Mutating a nanobody against Arabidopsis DWA2

The starting design is a 115-residue nanobody (VHH) modelled against WD repeat-containing protein DWA2 from Arabidopsis thaliana. All structures and binding effects here are computed, and none is measured.

Target sequence: MQGGSSGIGYGLKYQARCISDVKADRDHTSFLTGTLSLKEENEVHLLRLSSGGSELLCEGLFSHPNEIWDLASSPFDQRIFSTVFSTGDSYGAAIWQIPEPYGQSNSSTLECVASLDAHVGKINCVLWCPSGNSDKLISMDEQNLVFWSLDSSKKSAEVLSKESAGMRHSLSGGAWNPHDVNSVAATSESSIQFWDLRTMKKNNSIERAHVRNVDYNLKREHILVSADDESGIHLWDLRKTKFPVQELPGHTHWTWAVRCNPEYEELILSVGTDSAVNLWFASASSEHKTSESPVEASRQRVNPLLNSYTDYEDSVYGLAWSSREPWIFASLSYDGRVVIESVKPFLPRR

Starting nanobody: QLQLVESGGGLVQAGGSLRLSCTASGRTYAMGWFRQGPGKEREFVAWISGSGGSTYYADSVKGRFTISRDNAKNTLYLQMNSLKSEDTAVYYCAAEGWTYGLDSWGKGTRVTVSS

Folding the sequences together gives this model.
């Protein structure tokens, strides 16, 4: 027995919480991840899945000055990514560039392209615009949203607008609507808020306590999935937000993150502080449920859980599908263990 | 706002033991202990993941101190054995915020190790 893991593993030497798919890498399935060491300097690792799919290779190892709480790769430039970090007396976010040559066991110094310094409070996330070009970002602290334009050639970021949510809302994260680049969902302790970037106004909300994470379905334009600490995972039809269209149990402790699959619209992954990754099948619609009465309904599968991955030593915080190979996902547990798994056995039949 | 309240500090002879407690007013994630000795900067002591699965220690306390938690009681512990005069400090409980970051700090409990 070779160590007790069923997936392809890679170990960071320190605590970690964040991993991102390098969507812009068209040649390889790659991920960026970073450490959260409280006693050591921190690192960013660029990981590549080998051509045979049998191991993760470290193709870049870079020093980072502070603990990395969140990390996101640019969807349009494989060398560009953001980090969110805190120190004992400051909070920050910055945009970094991986030096050339990309992906060849690079250990050169990262170049800081821009600091996102329009915040007073703790920055919780940076969101990259998912379509168009790579020059638009949102950053959030507990009270404010800041909309940025990035100029990579001038190594600068310009504030396009900044708006307070009004009263303290404890904003925690969000997602950019891939079907409407003017729309962003922001999560908080009390609600999911929907912001129009043209006006910088909140134009709708879903009242729900301790919403930790949201993600938009890439194929079903009106579907948003949410995770909250109280009641698990909910699917929302944004045209009718009074009630969710489906509920999933989530985890036996807090559901930390949810991710819709970029190609298979029924597949949702979740990770939790119960040290598990759960794969869900979500096909229900609020408008009609044909399986409820007829005899054939008694044979239809009603358990949405397709698989549970439980071979982890600590809470799982990081989760990313591969856009290049959408049956592949990476997970990251707090002890710094990255695991790659394939969901091919569970893909829906078409 | 998360509130953290430390207890269990006191005067102890060198070589002795103390157990510190930190009770949280709400939801807790990764937590740990820092300390600040007389005229010194605050320093890391020990850290524990939200599940309790991973623990981390400063080199100066490794082998002597044990961090643990009881998530049902929202309580963090630090068992301090083989205490030395260098361990004299105000000990602070700290916790990750609701999202992340070290947002919450207690007011501290004093430990004095006499020879």
């Amino acid at each position: 027995m070779q160590g007790g893991s069923s997936g392809i593993g890679y170990g960071l030497k320190y605590q970690a919480r964040c991993i991102s798919d390098v969507k812009a890498d068209r040649d390889h399935t790659s991920f960026l991840t970073g450490t959260l060491s409280l006693k050591e300097e921190n690192e960013v690792h660029l990981l590549r899945l080998s051509s045979g799919g049998s191991e993760l290779l470290c193709e870049g190892l870079f020093s980072h000055p502070n603990e990395i709480w969140d990390l996101a790769s640019s969807p349009f430039d494989q060398r560009i990514f953001s980090t969110v970090f805190s120190t004992g007396d400051s909070y920050g976010a910055a945009i970094w560039q991986i030096p050339e040559p990309y992906g060849q066991s690079n250990s050169s110094t990262l170049e800081c392209v821009a600091s996102l310094d329009a915040h007073v409070g703790k920055i919780n996330c940076v969101l990259w615009c998912p379509s168009g070009n790579s020059d638009k970002l949102i950053s959030m602290d507990e009270q404010n949203l800041v909309f940025w334009s990035l100029d990579s050639s001038k190594k600068s970021a310009e504030v396009l607008s900044k708006e307070s949510a009004g009263m303290r809302h404890s904003l925690s994260g969000g997602a950019w609507n891939p079907h409407d680049v003017n729309s962003v969902a922001a999560t908080s302790e009390s609600s999911i808020q929907f912001w129009d970037l043209r006006t910088m106004k909140k134009n709708n909300s879903i009242e729900r306590a301790h919403v930790r994470n949201v993600d938009y379905n890439l194929k079903r334009e009106h579907i948003l999935v949410s995770a909250d600490d109280e009641s698990g995972i909910h699917l929302w039809d944004l045209r009718k937000t009074k009630f969710p269209v489906q509920e999933l149990p989530g985890h036996t402790h807090w559901t930390w993150a949810v991710r819709c699959n970029p190609e298979y619209e029924e597949l949702i992954l979740s990770v939790g502080t119960d040290s598990a990754v759960n794969l869900w099948f979500a096909s229900a619609s609020s408008e009609h449920k044909t399986s409820e009465s007829p005899v054939e309904a008694s044979r239809q599968r009603v358990n949405p859980l397709l698989n549970s991955y439980t071979d982890y030593e600590d809470s799982v915080y990081g989760l990313a599908w591969s856009s290049r190979e959408p049956w592949i996902f990476a997970s990251l547990s707090y002890d710094g263990r990255v695991v790659i798994e394939s969901v091919k056995p569970f893909l829906p039949r078409r | 706002q998360l509130q953290l309240v430390e207890s269990g500090g006191g005067l102890v002879q060198a070589g002795g033991s103390l157990r510190l407690s930190c009770t949280a007013s709400g939801r807790t994630y990764a937590m740990g202990w820092f300390r600040q000795g007389p005229g010194k900067e605050r320093e890391f002591v020990a850290w524990i993941s939200g599940s309790g699965g991973s623990t981390y220690y400063a080199d100066s306390v490794k082998g002597r101190f044990t961090i643990s938690r009881d998530n049902a009681k929202n309580t963090l512990y630090l068992q301090m054995n083989s205490l030395k005069s260098e361990d004299t400090a105000v000990y602070y409980c700290a916790a990750e915020g609701w999202t992340y970051g070290l947002d919450s700090w207690g007011k501290g409990t004093r430990v004095t190790v006499s020879s």

Numbering is sequential along each chain, with no antibody scheme. The binder's CDR3 lays W98 against target S172, S188, E189 and H210 to R212, while T99, Y100 and D103 gather around target K122, and E96 pairs with target R17. Binder R27 and Y29 lean on target W254, with R27 also reaching the target's acidic D229 and E230. In and around CDR2, S49, S51 and S54 hydrogen-bond to target D314. This is the first baseline, meaning the best design so far.

1. R27N, W98N and D103Q replace the arginine paired with target D229 and E230, the tryptophan against target H210 to R212, and the aspartate paired with target K122. Modelled in the complex, this variant is seemingly a far weaker binder. It has no reliable pose. Losing salt bridges and a broad aromatic surface is a plausible cause, though the effects cannot be separated.

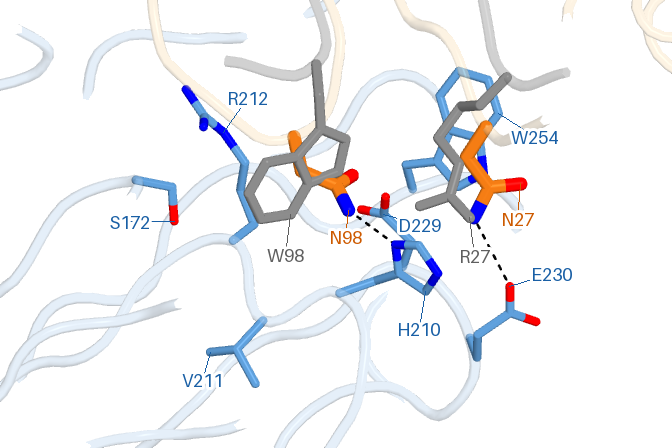
Binder W98N and R27N near target H210, R212, D229 and W254, with old side chains gray, new ones orange and target residues blue. These views use one predicted model apiece and draw its polar contacts as dashes; the text counts only contacts that most of the models share.

2. T99S removes a methyl group from a threonine that hydrogen-bonds to target K122 and N124 and rests against target S172. The mutation appears detrimental to predicted binding. The serine cannot be placed with confidence. It keeps the hydroxyl, so in this background the methyl may help fill space or orient that group.

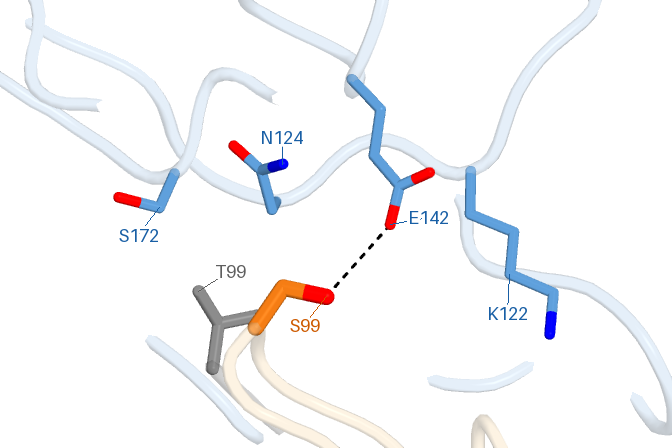
T99S beside target K122, N124, E142 and S172.

3. W47Y is combined with T99S. Binder W47 touches target L38 and hydrogen-bonds to target Y334. The variant is predicted to bind less tightly than the baseline. Its pose is again uncertain, and all one can infer is that the smaller aromatic does not make up for T99S.

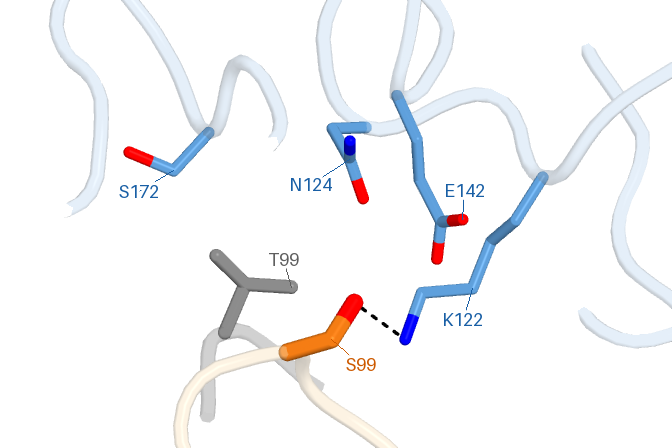
The T99S site of this variant, with target K122, N124, E142 and S172.

4. W47S, T99S and G101D change the same two sites plus a glycine that grazes target W69 and K122. Together they strongly disfavor binding in the model. No dependable pose emerges. Aspartate might crowd the loop or restrict a backbone that glycine leaves free, but that is conjecture.

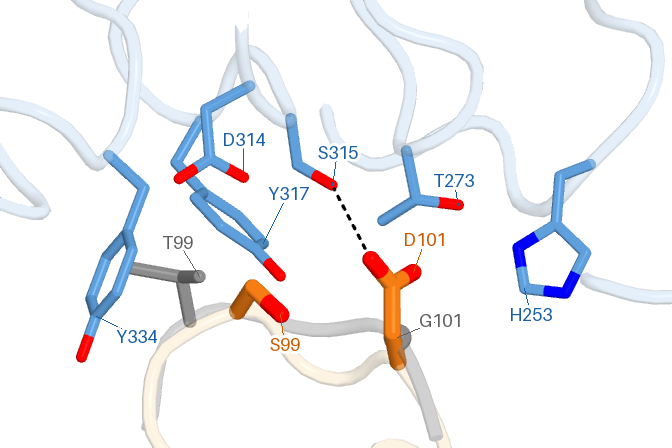
T99S and G101D, with the old binder laid onto the new pose, near target H253, T273, D314 and Y334.

5. A30E joins W47S and T99S, replacing an alanine that only brushes target Y334. The variant's affinity is estimated to be higher than the baseline's, and all three mutations are carried forward. Binder E30 forms a salt bridge with target R17 and lies against target Y334. Binder S47 has no lasting contact, S99 makes only light ones, and E96 lets go of target W69 and Y334. The glutamate's longer reach is the likeliest benefit, although A30E is not tested alone.

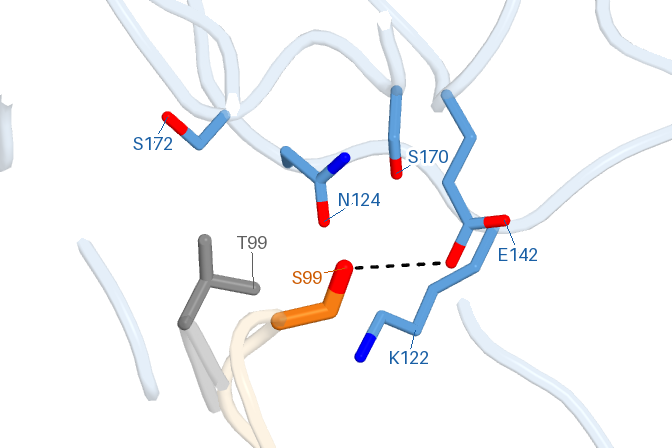
T99S among target K122, N124, E142, S170 and S172.

6. G50P and A95R replace a glycine just touching target Y317 and an alanine with no steady partner. The modelled variant is probably a weaker binder. Binder P50 settles against target W254 and T273, while R95 finds no partner. The salt bridges from binder E30 to target R17 and from binder D59 to target K39 disappear, which may offset the proline's packing. Either mutation could be responsible.

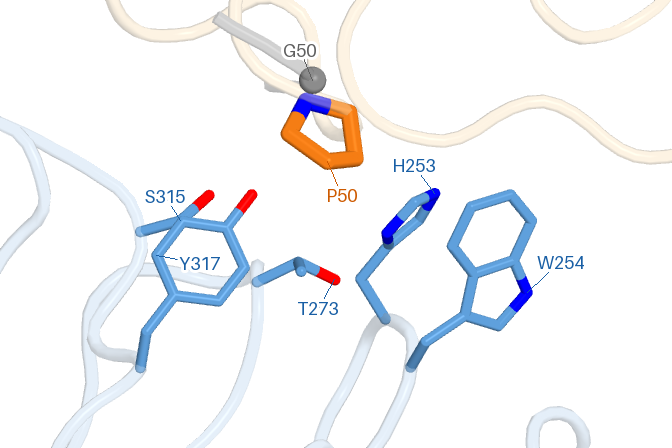
G50P with target H253, W254, T273 and Y317.

7. S49N, G50P and L102F come together. Binder S49 hydrogen-bonds to target D314 and touches target Y334, G50 skims target Y317, and L102 skims target W69 and Y91. The set appears beneficial to predicted binding and becomes the baseline. Binder N49 keeps the bond to D314, P50 again meets target W254 and T273, and F102 makes only glancing contacts. The same salt bridges vanish as in variant 6, so they seem dispensable, and binder E30 now sits near the like-charged target D314. Proline against an indole ring may well help, but its share is not isolated.

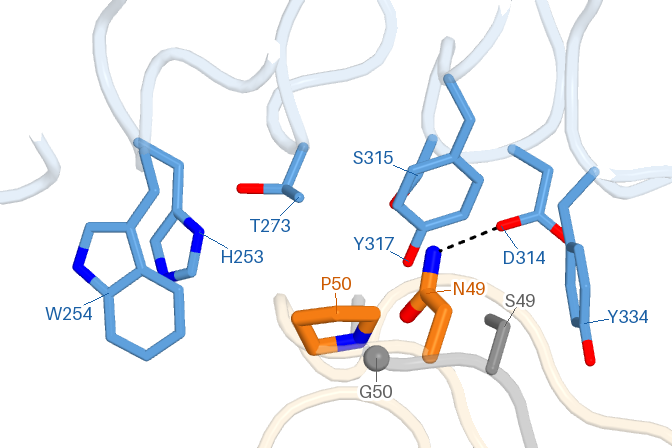
G50P and S49N with target W254, T273, D314 and Y334.

8. N49S, P50G and F102Y revert the residues contacting target D314, W254 and T273, and add a hydroxyl to the ring near target W69 and Y91. This variant is expected to bind much less tightly than the baseline. Binder S49 and G50 retain only faint contacts, while Y102 rests on target W69 and makes a backbone hydrogen bond with target Y91. The loosened grip at positions 49 and 50 may outweigh those gains, even with binder E30 paired to target R17 again.

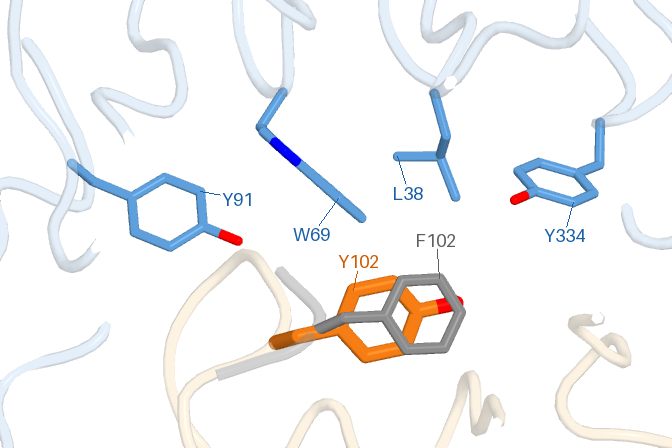
F102Y near target L38, W69, Y91 and Y334.

9. E30D, N49S and F102L shrink three side chains. Binder E30 hydrogen-bonds to target Y317 and lies on target Y334, N49 bonds to target D314, and F102 is loosely engaged. In the model, the combination strongly disfavors binding. Yet binder D30 pairs with target R17 and bonds to both tyrosines, and S49 still bonds to D314. Binder W98 loses a hydrogen bond to target S172 and Y100 loses touch with target D70, but the contacts do not explain so large a drop.

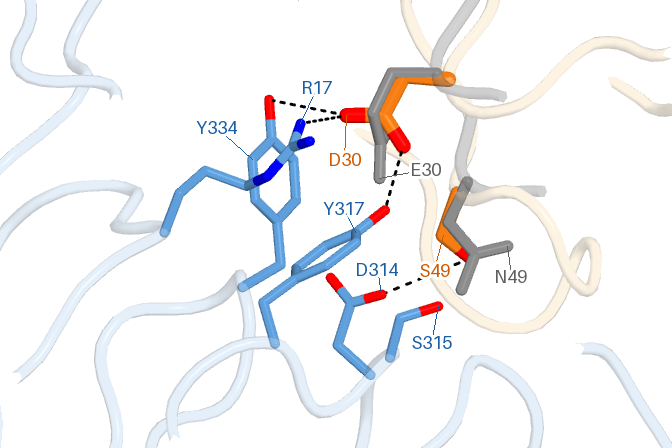
E30D and N49S with target R17, D314, Y317 and Y334.

10. F102L alone removes the ring that grazes target L38, W69, Y91 and Y334. Affinity is estimated to be far higher than the baseline's, and the leucine is kept. It has no steady target contact itself, but new hydrogen bonds link binder N49, N71 and S99 to target S315, H253 and N124 respectively, while a few other contacts lapse. The smaller residue probably lets the binder seat better. This also points to E30D, N49S or both as the trouble in variant 9.

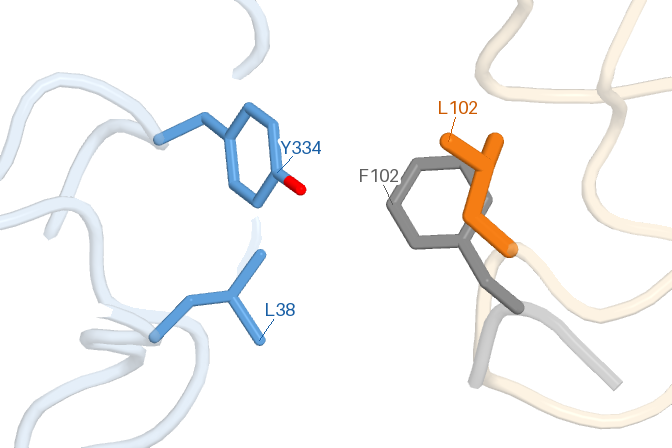
F102L beside target L38 and Y334.

11. S54H and S99R enlarge two serines. Binder S54 bonds to the backbone of target E313 and touches target D314, and S99 bonds to target N124. As modelled, the variant is seemingly a weaker binder. Binder H54 keeps the backbone bond and R99 gains a salt bridge with target E142, but neighbouring Y100 loses its contact with target V84 and its backbone bond to target K122. The bulky arginine may be displacing the loop, though the histidine could also contribute.

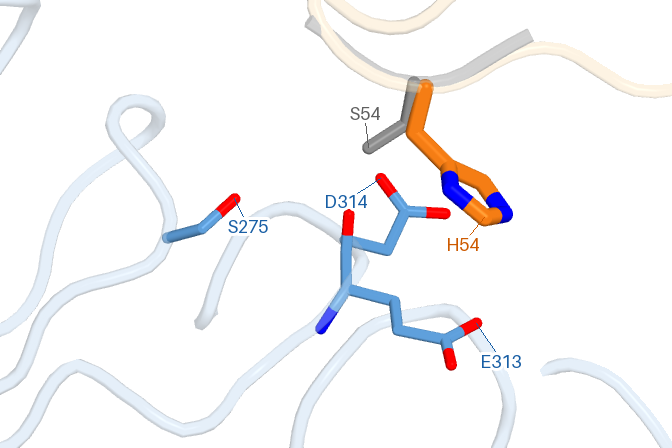
S54H next to target S275, E313 and D314.

12. L102F and S104Y put aromatics at two positions without stable target contacts. The pair appears highly detrimental to predicted binding. Binder F102 merely brushes target Y334, and Y104 stays unengaged. Hydrogen bonds are lost from binder Y29 to target R212, and from binder N49 and Y56 to target D314. Given variant 10, phenylalanine is the likelier cause, perhaps by shifting how the binder sits.

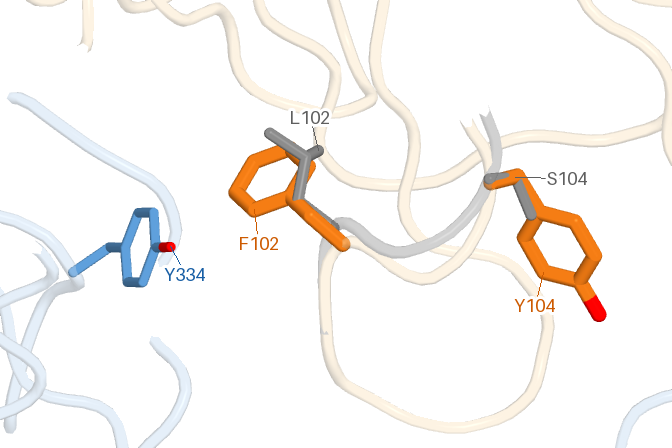
L102F and S104Y with target Y334.

13. N49S and L102F replace the asparagine bonded to target D314 and S315 and the unengaged leucine. This variant is computed to bind less tightly than the baseline. Binder S49 no longer makes those bonds, F102 only skims target Y334, and binder Y100 loses its backbone bond to target K122. L102F could account for the drop by itself, so a separate cost for N49S is not established.

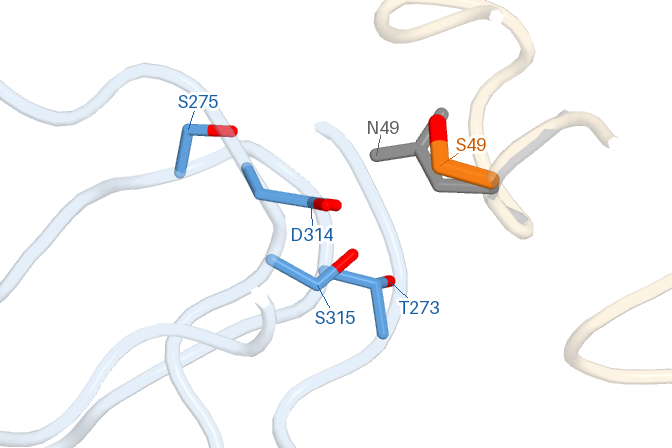
N49S near target T273, S275, D314 and S315.

14. G52S and S104Y alter two residues that have no persistent contact with the target. The mutations disfavor binding in the model. Binder S52 gains a hydrogen bond to target D314, but R27 comes off target W254 and E30 loses its bond to target Y317. The glycine may permit a CDR2 turn that serine disturbs, though S104Y clouds that reading.

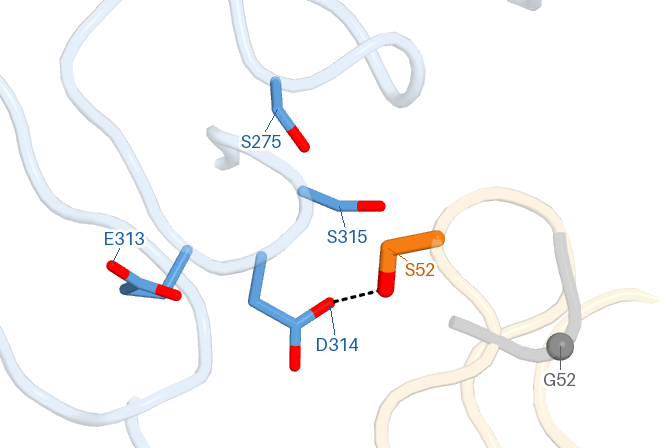
G52S, with the old binder laid onto the new pose, near target S275, E313, D314 and S315.

15. S47R and S104Y replace two serines, neither in steady contact with the target. Affinity is estimated to be slightly higher than the baseline's, and both mutations are carried forward. Binder R47 lies along target Q15 and Y334 and forms a salt bridge with target D314, while Y104 has no stable partner. Binder N49 and Y56 give up their bonds to D314, and N49 picks up the backbone of target T273. Arginine plausibly suits this acidic spot, and the trade of partners may explain why the gain is small.

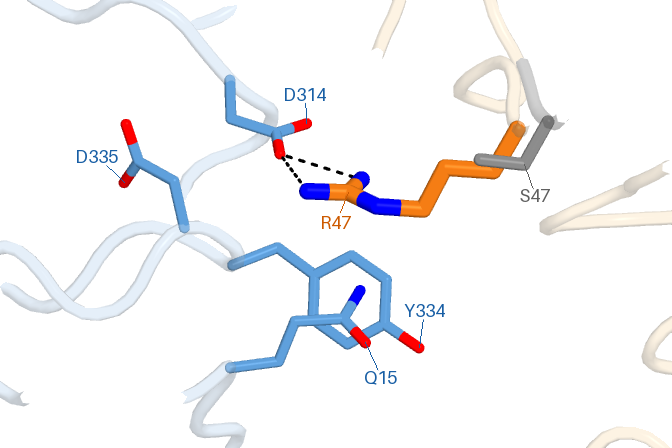
S47R among target Q15, D314, Y334 and D335.

16. R47S and S54N remove the arginine paired with target D314 and enlarge the serine bonded to the backbone of target E313. The modelled variant is seemingly a weaker binder. Binder S47 loses the arginine's contacts, whereas N54 keeps the serine's and adds a bond to target S275. Losing the arginine is the likelier cause, although both variants that enlarge S54 fare worse.

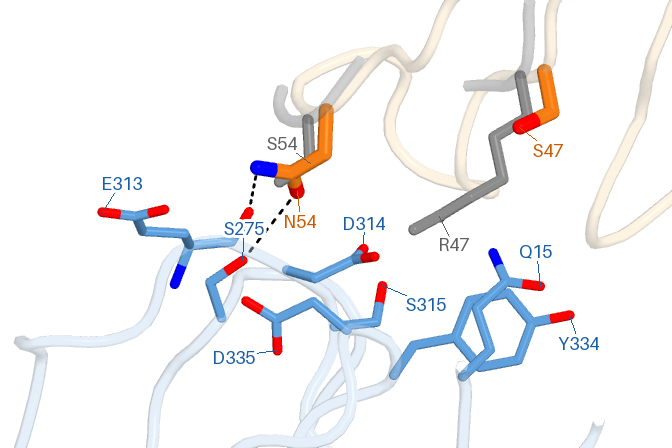
S54N and R47S with target Q15, S275, E313, D314 and Y334.

The best design overall is variant 15, which carries A30E, W47R, S49N, G50P, T99S and S104Y relative to the start. It is predicted to bind far better than the starting design, with a confidently modelled interface.

Final nanobody: QLQLVESGGGLVQAGGSLRLSCTASGRTYEMGWFRQGPGKEREFVARINPSGGSTYYADSVKGRFTISRDNAKNTLYLQMNSLKSEDTAVYYCAAEGWSYGLDYWGKGTRVTVSS

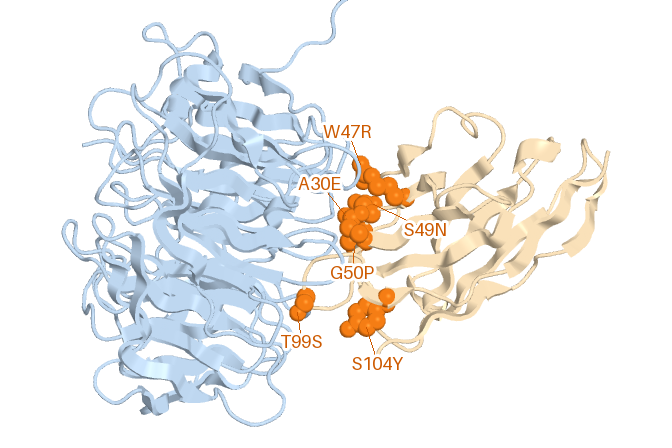
The whole final complex, with the target pale blue, the binder pale orange and side chains that differ from the start as orange spheres.

For this target, the predictions favor aromatic anchors surrounded by matched charges. Binder W98 covers the target surface around S172, S188 and H210 to R212, Y100 sits against target W69, V84 and K122, and Y29 meets target W254 and W256. Binder R27 pairs with target D229 and E230, E96 with target R17, and D103 with target K122. These roles rest mainly on the modelled contacts, since none of these residues is mutated alone.

Around target D314 and Y334, the favored binder combination is a long cation at 47, asparagine at 49 and glutamate at 30, with proline at 50 against target W254 and T273. All of these arrive in groups, so individual credit is uncertain. The clearest single preference is leucine over phenylalanine at binder position 102, despite its lack of steady contact. Position 99 seems suited to a small hydroxyl side chain, and serine is not shown to improve on threonine.

The predictions argue against stripping the binder's anchors and, more tentatively, against enlarging its G52, S54, S99 or G101. A new hydrogen bond or salt bridge is not enough reason to keep a mutation, because several variants gain one locally, lose contacts elsewhere and are predicted to bind more weakly.